Mutating a nanobody against a Phenylobacterium DUF1064 domain-containing protein

Target sequence: MTRKFRNVPTEVDGVTFASRKEARRFGELRLLERAGEISELQIQPAFPLTVNGKLVCKYLADFAYQRGGVRVVEDVKSEITRKHPVYRIKNKLFRAVMGFEITEV

Starting nanobody sequence: DVQLVESGGGVVQPGGSLRLSCVASGYDFSRLSLGWYRQAPGKEREKVAHIYIGGYAEYADSAKGRFTISRDESKNTVYLQMNSLRPEDTAAYYCRAINEALRRPYWGQGTLVTVSS

Here is the predicted structure of the unmutated complex.
Amino acid sequence: MTRKFRNVPTEVDGVTFASRKEARRFGELRLLERAGEISELQIQPAFPLTVNGKLVCKYLADFAYQRGGVRVVEDVKSEITRKHPVYRIKNKLFRAVMGFEITEV
Amino acid sequence: DVQLVESGGGVVQPGGSLRLSCVASGYDFSRLSLGWYRQAPGKEREKVAHIYIGGYAEYADSAKGRFTISRDESKNTVYLQMNSLRPEDTAAYYCRAINEALRRPYWGQGTLVTVSS
């Protein structure tokens, strides 16, 4: 029981993910890309969040892609992580800089 | 509705430069993200660059190091500075805006860029 809450690094198609949930999502997104439903799939993209030309932080997302002509950025995060103050601040900053919300999976 | 008018296209020799402009109207410019796409004859339309509300910019691999996207809030305008142009950059270039609150894209009519060898 205690070990099921630990992240288990998982490899899919030569890419190593920090958890099985992330690896499972990658597999799902790969199928959608092959079907033409999404495009430009990125794995673990980093978004430099700047204000007035100064770097404040980098937002490290799990995935990004195009769907329906617009950018989608996904995080596969636990409820505990999503409530962490630093995560919440970075999430709000992402929205302010990018203009849209991260999709939480 | 967002209306987009491109300008700055033309004919240029290889190695030359052009600056494309796209003026947006009909919506608050500060709430738009904007970009440039291009379509060469017989090819699919492809992303060239995109700039988000806070100034973060993304580039296609073919544009990195040669093209720069920028936005001017005072003129409601997005620019694409294209340097070191090559014949394969010949295409119709389309301005695109996204109303990020509605997640709705809008397109301009396009401006033609011809790089003659």
């Amino acid at each position: 029981m205690t070990r099921k809450f630990r992240n288990v690094p998982t490899e899919v198609d030569g890419v190593t993910f920090a958890s099985r949930k992330e690896a499972r999502r990658f597999g799902e997104l790969r199928l959608l890309e092959r079907a033409g439903e999404i495009s430009e799939l990125q794995i673990q993209p980093a978004f430099p969040l700047t204000v007035n030309g100064k770097l404040v932080c980098k937002y490290l997302a799990d995935f990004a892609y195009q769907r329906g002509g617009v950018r989608v950025v996904e995080d596969v995060k636990s409820e505990i992580t999503r409530k962490h103050p630093v995560y919440r601040i970075k999430n709000k900053l992402f929205r302010a800089v990018m203009g849209f919300e991260i999709t939480e999976v | 509705d967002v209306q987009l008018v491109e300008s700055g296209g033309g004919v240029v020799q290889p190695g030359g430069s052009l600056r494309l402009s796209c003026v947006a109207s009909g919506y608050d410019f500060s709430r738009l993200s904007l970009g440039w796409y291009r379509q060469a004859p017989g090819k699919e339309r492809e992303k060239v660059a995109h700039i988000y509300i806070g100034g973060y910019a993304e580039y296609a691999d073919s544009a990195k190091g040669r093209f720069t996207i920028s936005r001017d809030e005072s003129k409601n305008t997005v620019y694409l500075q294209m340097n070191s142009l090559r014949p394969e950059d010949t295409a119709a270039y389309y301005c695109r805006a996204i109303n990020e609150a509605l997640r709705r894209p809008y397109w301009g009519q396009g401006t033609l860029v011809t790089v003659s060898s």

The site on this DUF1064 protein combined a helix end and loop (Val97 to Phe100), a loop and strand (Gly69 to Arg71), and Phe47 and Pro48 on another strand. The nanobody's CDR2 lay mainly against the first and last of these, while CDR3 reached across Gly69, Val70, Gly99 and Phe100. Every structure and binding effect described here was computed, not measured.

Numbering is sequential along each chain, with no antibody scheme, and residues belong to the nanobody unless marked as the target's. Each variant was built on and compared with the baseline, the best design up to then, beginning with the starting sequence.

1. The first variant had methionine in place of Glu100, a CDR3 residue resting against target Gly99. It scored below the baseline. Met100 reached target Phe100 as well, and Lys47 formed a salt bridge with target Glu40, but Ile98 came off target Val70. The extra hydrophobic contact may have come at the cost of shifting the loop.

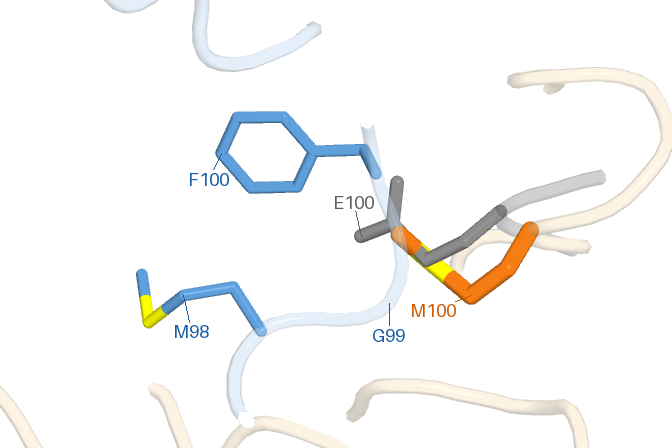
Methionine in place of Glu100 beside target Met98, Gly99 and Phe100, with the old side chain gray, the new one orange and target residues blue. Only one of the repeated predictions is pictured each time, with dashes for its possible hydrogen bonds; the discussion ignores those that don't recur across predictions.

2. Tyrosine was tried in place of the same Glu100, next to target Gly99. The modelled interaction got weaker. No reliable pose emerged, so I can only suggest that a rigid ring was harder to accommodate than flexible glutamate.

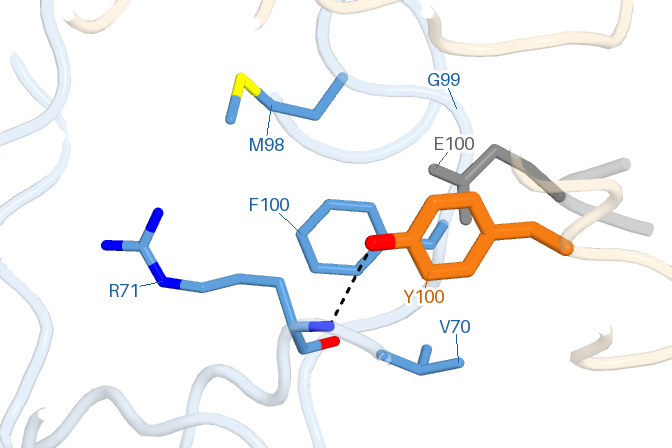
Tyrosine in place of Glu100, with target Val70, Arg71 and Met98 to Phe100.

3. Asparagine went in place of Arg103, which lay against target Val70 and Phe100 and hydrogen-bonded to the backbone of target Arg71. This variant scored below the baseline. Asn103 kept only the Val70 contact, and Ile98 lost its hold on that valine. Asparagine was probably too short to both pack and reach the backbone.

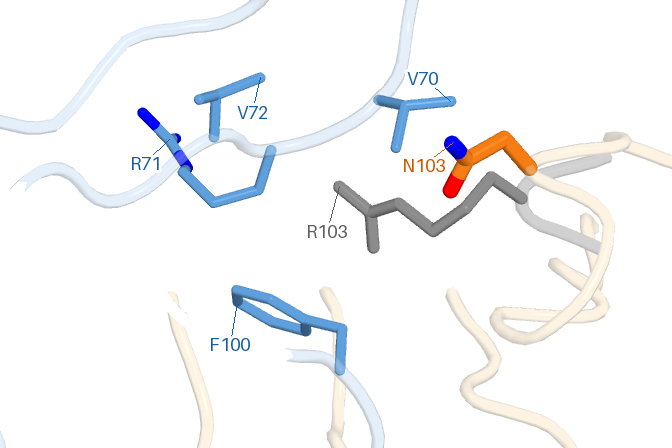
Asparagine in place of Arg103, with target Val70 to Val72 and Phe100.

4. Phenylalanine in place of Glu100 changed the neighbor of target Gly99 again. The score fell far below the baseline, and the complex could not be modelled with confidence. Methionine, tyrosine and phenylalanine all removed the charge, which suggests that this position favored a charged side chain over added hydrophobic surface.

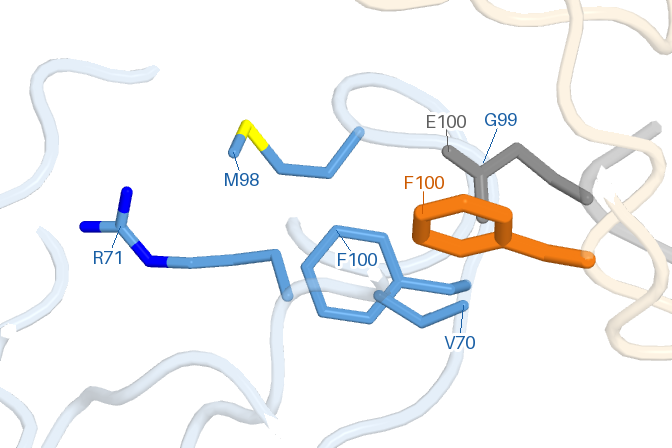
Phenylalanine in place of Glu100, with target Val70, Arg71 and Met98 to Phe100.

5. This variant carried serine in place of Arg96, which touched target Gly69 and hydrogen-bonded to its backbone. It scored about level with the baseline and was not kept. Ser96 made no lasting contact with the target, so the arginine's contacts apparently contributed little overall.

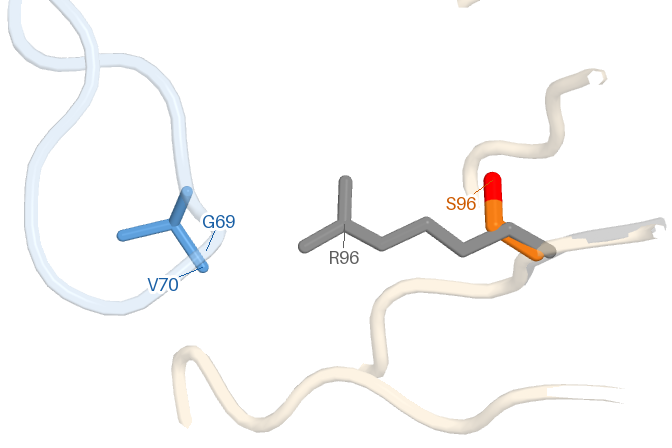
Serine in place of Arg96, with target Gly69 and Val70.

6. Three mutations came together: serine in place of Gly54, methionine in place of Glu100 and lysine in place of Arg103. Gly54 had formed a backbone-to-backbone hydrogen bond with target Val97, Glu100 had touched target Gly99, and Arg103 had spanned target Val70, Arg71 and Phe100. The modelled interaction became far weaker, with no dependable pose. Met100 alone had cost less, so the other mutations probably added to the loss, in unknown shares.

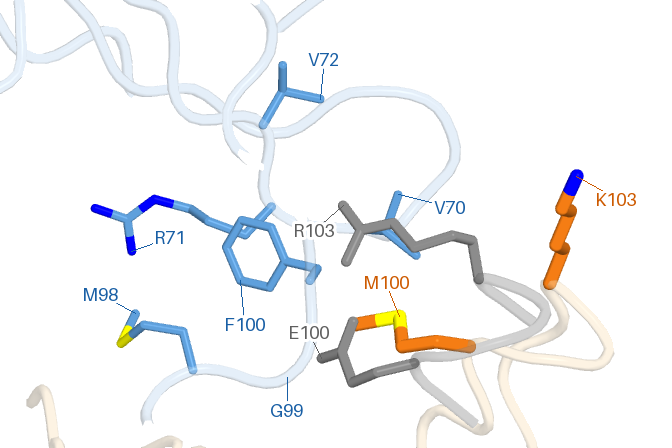
Lysine in place of Arg103 and methionine in place of Glu100, laid onto the earlier pose, with target Val70 to Val72 and Met98 to Phe100.

7. CDR2 received asparagine in place of Tyr52, leucine in place of Ile53 and valine in place of Tyr56. Tyr52 had covered target Met98 and Phe100, Ile53 target Gly99, and Tyr56 target Phe47, Pro48 and Met98. The variant scored far below the baseline and had no convincing pose. Stripping both rings from this hydrophobic patch is the likely cause, although no mutation was tested alone.

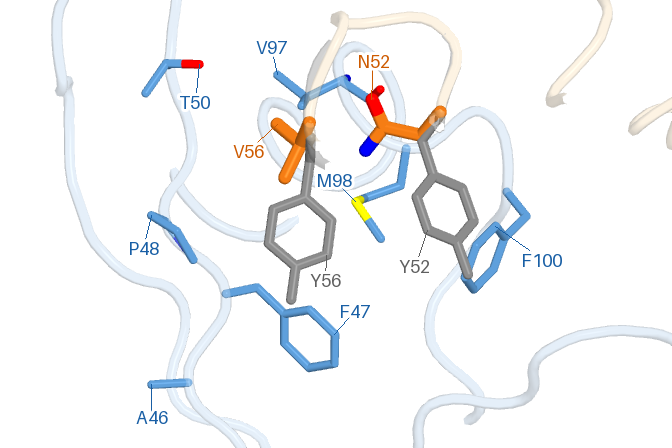
Asparagine in place of Tyr52 and valine in place of Tyr56, laid onto the earlier pose, with target residues including Phe47, Pro48, Met98 and Phe100.

8. Next came tyrosine in place of Arg103, the residue spanning target Val70, Phe100 and the Arg71 backbone. The modelled interaction weakened sharply, and the pose was uncertain. Since asparagine had also lost ground, the position seemed to need arginine's combination of a long, flexible stem and a hydrogen-bonding tip.

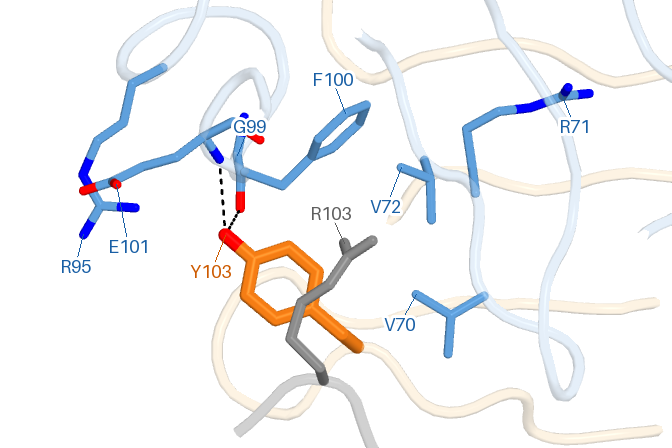
Tyrosine in place of Arg103, with target residues including Val70, Arg71 and Phe100.

9. This variant combined threonine in place of Ile53, aspartate in place of Glu58 and tyrosine in place of Glu100. Ile53 and Glu100 had both touched target Gly99, while Glu58 had formed a salt bridge with target Arg71. It scored far below the baseline, without a trustworthy pose. Tyr100 was already unfavorable alone, and a more polar residue at 53 or a shorter acid at 58 may have compounded that.

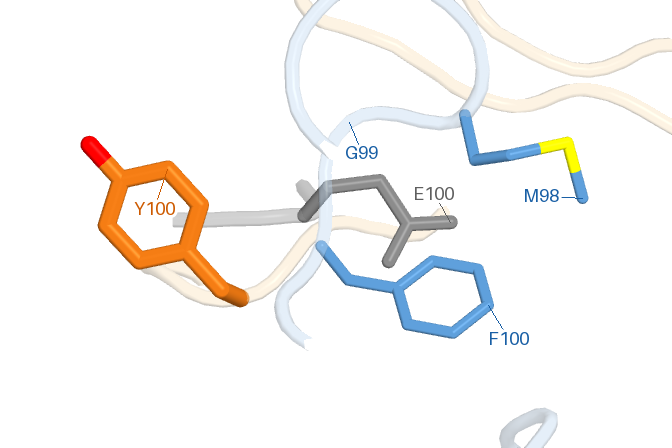
Tyrosine in place of Glu100, laid onto the earlier pose, with target Met98 to Phe100.

10. Leucine was put in place of Ala57, a CDR2 residue with no persistent target contact. The modelled interaction got stronger, and this variant became the baseline. Leu57 did not engage the target either, but its neighbor Tyr56 now also lay against target Val97. The effect was presumably indirect, perhaps through the way CDR2 presented that ring.

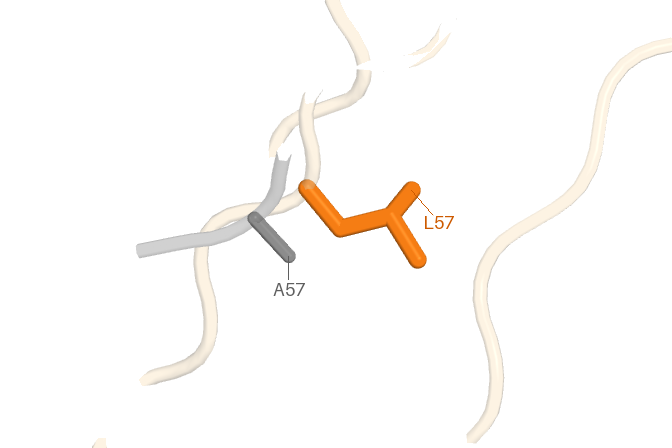
Leucine in place of Ala57, with no target residue near enough to draw.

11. The next variant had proline in place of Asp28, histidine in place of Arg96 and tyrosine in place of Glu100. Asp28, in CDR1, had made no regular contact, Arg96 had bonded to target Gly69, and Glu100 by now touched target Gly99 and Phe100. It scored below the new baseline. Pro28 stayed off the target and His96 kept the backbone hydrogen bond. Tyr37 gained a hydrogen bond to target Gln66, Lys47 a salt bridge to target Glu40, and Pro105 a contact with target Val70. Tyr100, however, took over target Val70, Phe100 and the Arg71 backbone, and Arg103 lost them all. The ring may have been a poor substitute for the arginine it displaced.

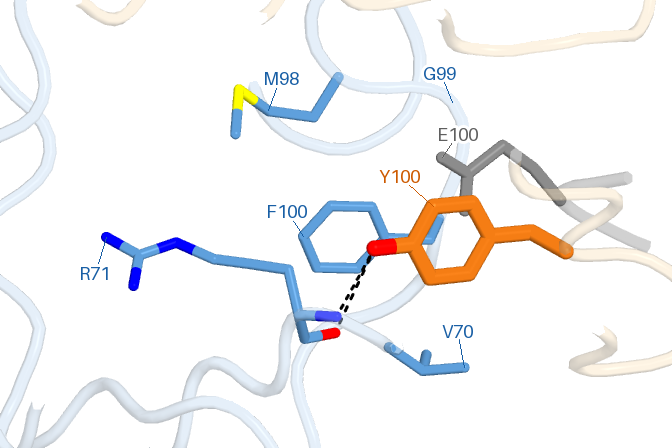
Tyrosine in place of Glu100, with target Val70, Arg71 and Met98 to Phe100.

12. Proline in place of Asp28 and histidine in place of Arg96 were then combined with valine in place of Ile98. Asp28 had been off the interface, Arg96 on target Gly69 and Ile98 on target Val70. This variant scored above the baseline, and all three mutations were carried forward. His96 kept the backbone bond, Val98 still met Val70, and Arg103 held its contacts. Tyr37 again bonded to target Gln66 and Pro105 reached target Val70, while Tyr52 gained target Arg71. Smaller side chains at 96 and 98 may have let the nanobody settle closer, but no single mutation can be credited.

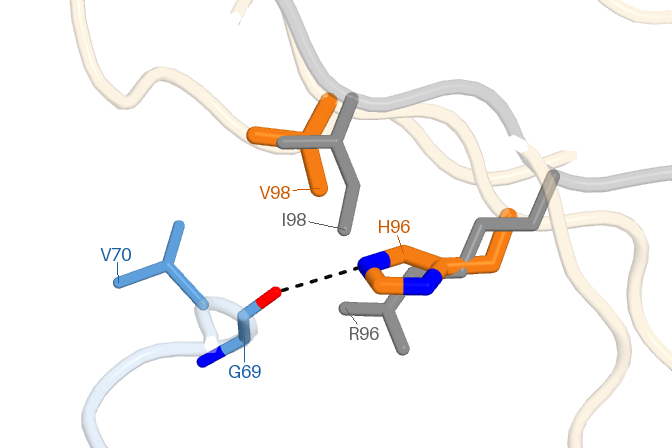
Valine in place of Ile98 and histidine in place of Arg96, with target Gly69 and Val70.

13. Isoleucine went in place of Gly54, tryptophan in place of Glu58 and glutamine in place of His96. The old residues had bonded, respectively, to the target's Val97 backbone, Arg71 side chain and Gly69 backbone. The modelled interaction was much weaker. Gln96 preserved its hydrogen bond, but Ile54 traded its own for packing against target Ala96 and Val97. Trp58 only grazed target Glu40 and Arg71, and Tyr52 lost Arg71. Added bulk evidently did not make up for the lost hydrogen bond and salt bridge.

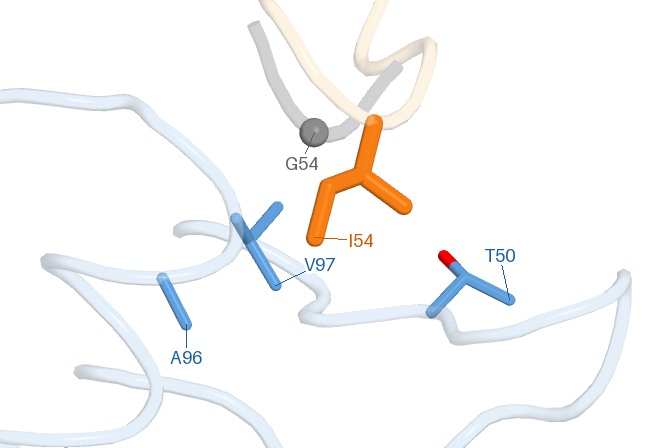
Isoleucine in place of Gly54, with target Thr50, Ala96 and Val97.

14. Isoleucine in place of Gly54, the backbone partner of target Val97, was then tested alone. It scored below the baseline. Ile54 touched Val97 without the hydrogen bond, and Tyr56 lost that valine, although Lys47 picked up target Glu40. Glycine probably allowed the two backbones to approach closely. The loss was smaller than in the previous variant, suggesting that Trp58 or Gln96 had added harm there.

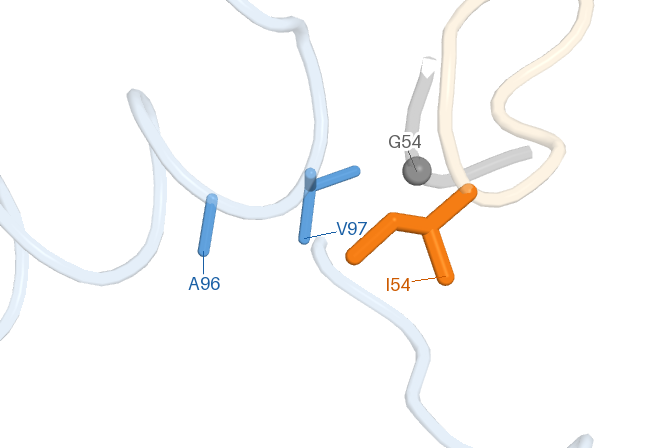
Isoleucine in place of Gly54, with target Ala96 and Val97.

15. Arginine was introduced in place of Pro105, which sat against target Gly69 and Val70. The result was a score far below the baseline. Arg105 touched the same residues, but the hydrogen bonds from Tyr37 to target Gln66 and from His96 to target Gly69 disappeared, as did the contact between Tyr56 and target Val97. Such scattered losses suggest that the compact, rigid proline helped set the whole binding geometry.

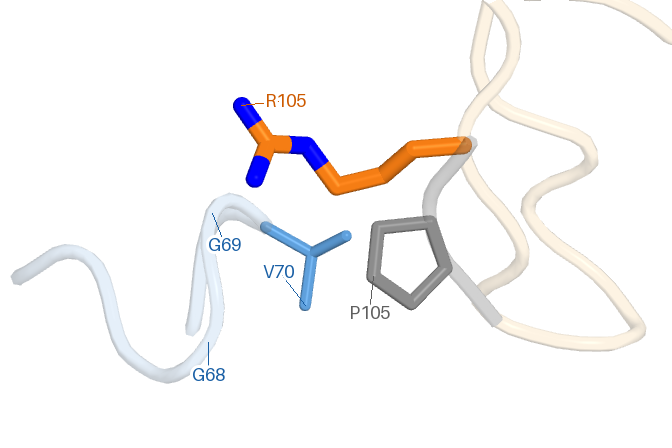
Arginine in place of Pro105, with target Gly68 to Val70.

16. Asparagine in place of Arg103 was revisited, with the arginine still spanning target Val70, Phe100 and the Arg71 backbone. Once more the modelled interaction got weaker. Asn103 scarcely reached Val70 and Val98 lost it, although His96 packed against target Gly69. In both backgrounds, the arginine appeared to support position 98 as well as making its own contacts.

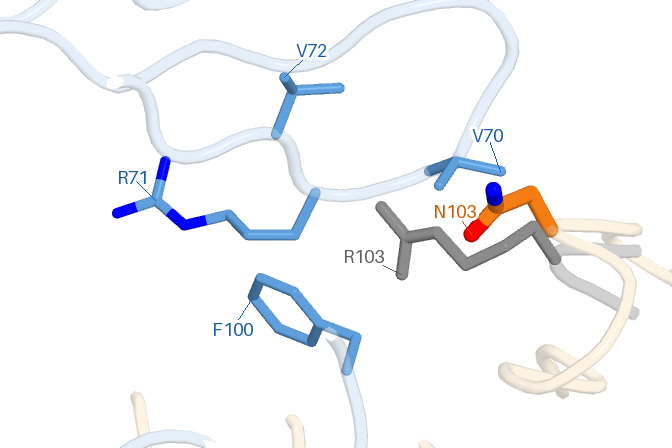
Asparagine in place of Arg103, with target Val70 to Val72 and Phe100.

17. This variant had aspartate in place of Glu58, arginine in place of His96 and aspartate in place of Pro105. Glu58 had both packed and paired with target Arg71, His96 had bonded to target Gly69, and Pro105 had covered target Gly69 and Val70. It scored far below the baseline. Asp58 kept the salt bridge without the packing, and Arg96 kept the backbone bond, but Asp105 only brushed Gly69. Tyr37 lost target Gln66, Tyr56 lost target Val97, and Val98 lost target Val70. The resemblance to variant 15 points toward the missing proline, though the other mutations may have contributed.

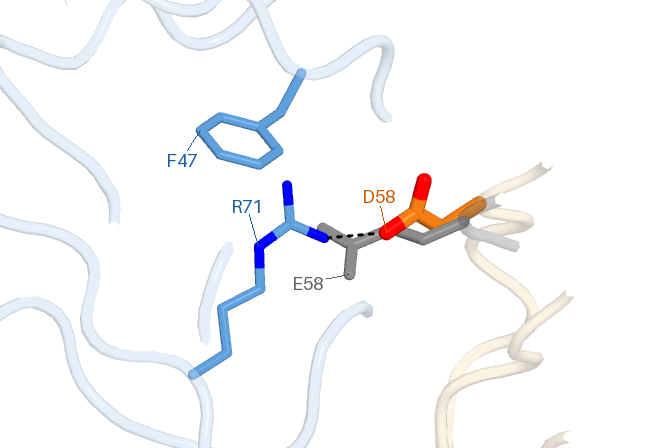
Aspartate in place of Glu58, with target Phe47 and Arg71.

The best design was variant 12, carrying Pro28, Leu57, His96 and Val98. It scored far above the starting nanobody, and its interface was predicted with moderate confidence.

Final sequence: DVQLVESGGGVVQPGGSLRLSCVASGYPFSRLSLGWYRQAPGKEREKVAHIYIGGYLEYADSAKGRFTISRDESKNTVYLQMNSLRPEDTAAYYCHAVNEALRRPYWGQGTLVTVSS

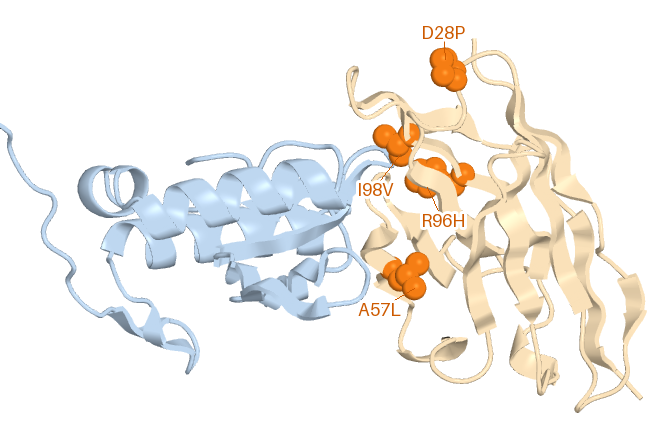
The final complex, with the target pale blue, the nanobody pale orange and side chains that differ from the start as orange spheres.

For this target, the predictions favor aromatic residues at 52 and 56 over the target patch of Phe47, Pro48, Val97, Met98 and Phe100, although these were only changed together. They favor glycine at 54 for the backbone bond to target Val97, and leucine over alanine at 57, just outside the interface. Glutamate at 58 pairs with target Arg71, while Tyr37 and Lys47 bond to target Gln66.

In CDR3, they favor arginine at 103, proline at 105 and an aliphatic residue at 98 around target Val70, with glutamate retained at 100. Position 96 appears more tolerant, with histidine in the best design. They argue against hydrophobic or aromatic replacements at 100, a short or aromatic residue at 103, bulk at 54 and charge at 105, and against gaining one contact at the expense of its neighbors.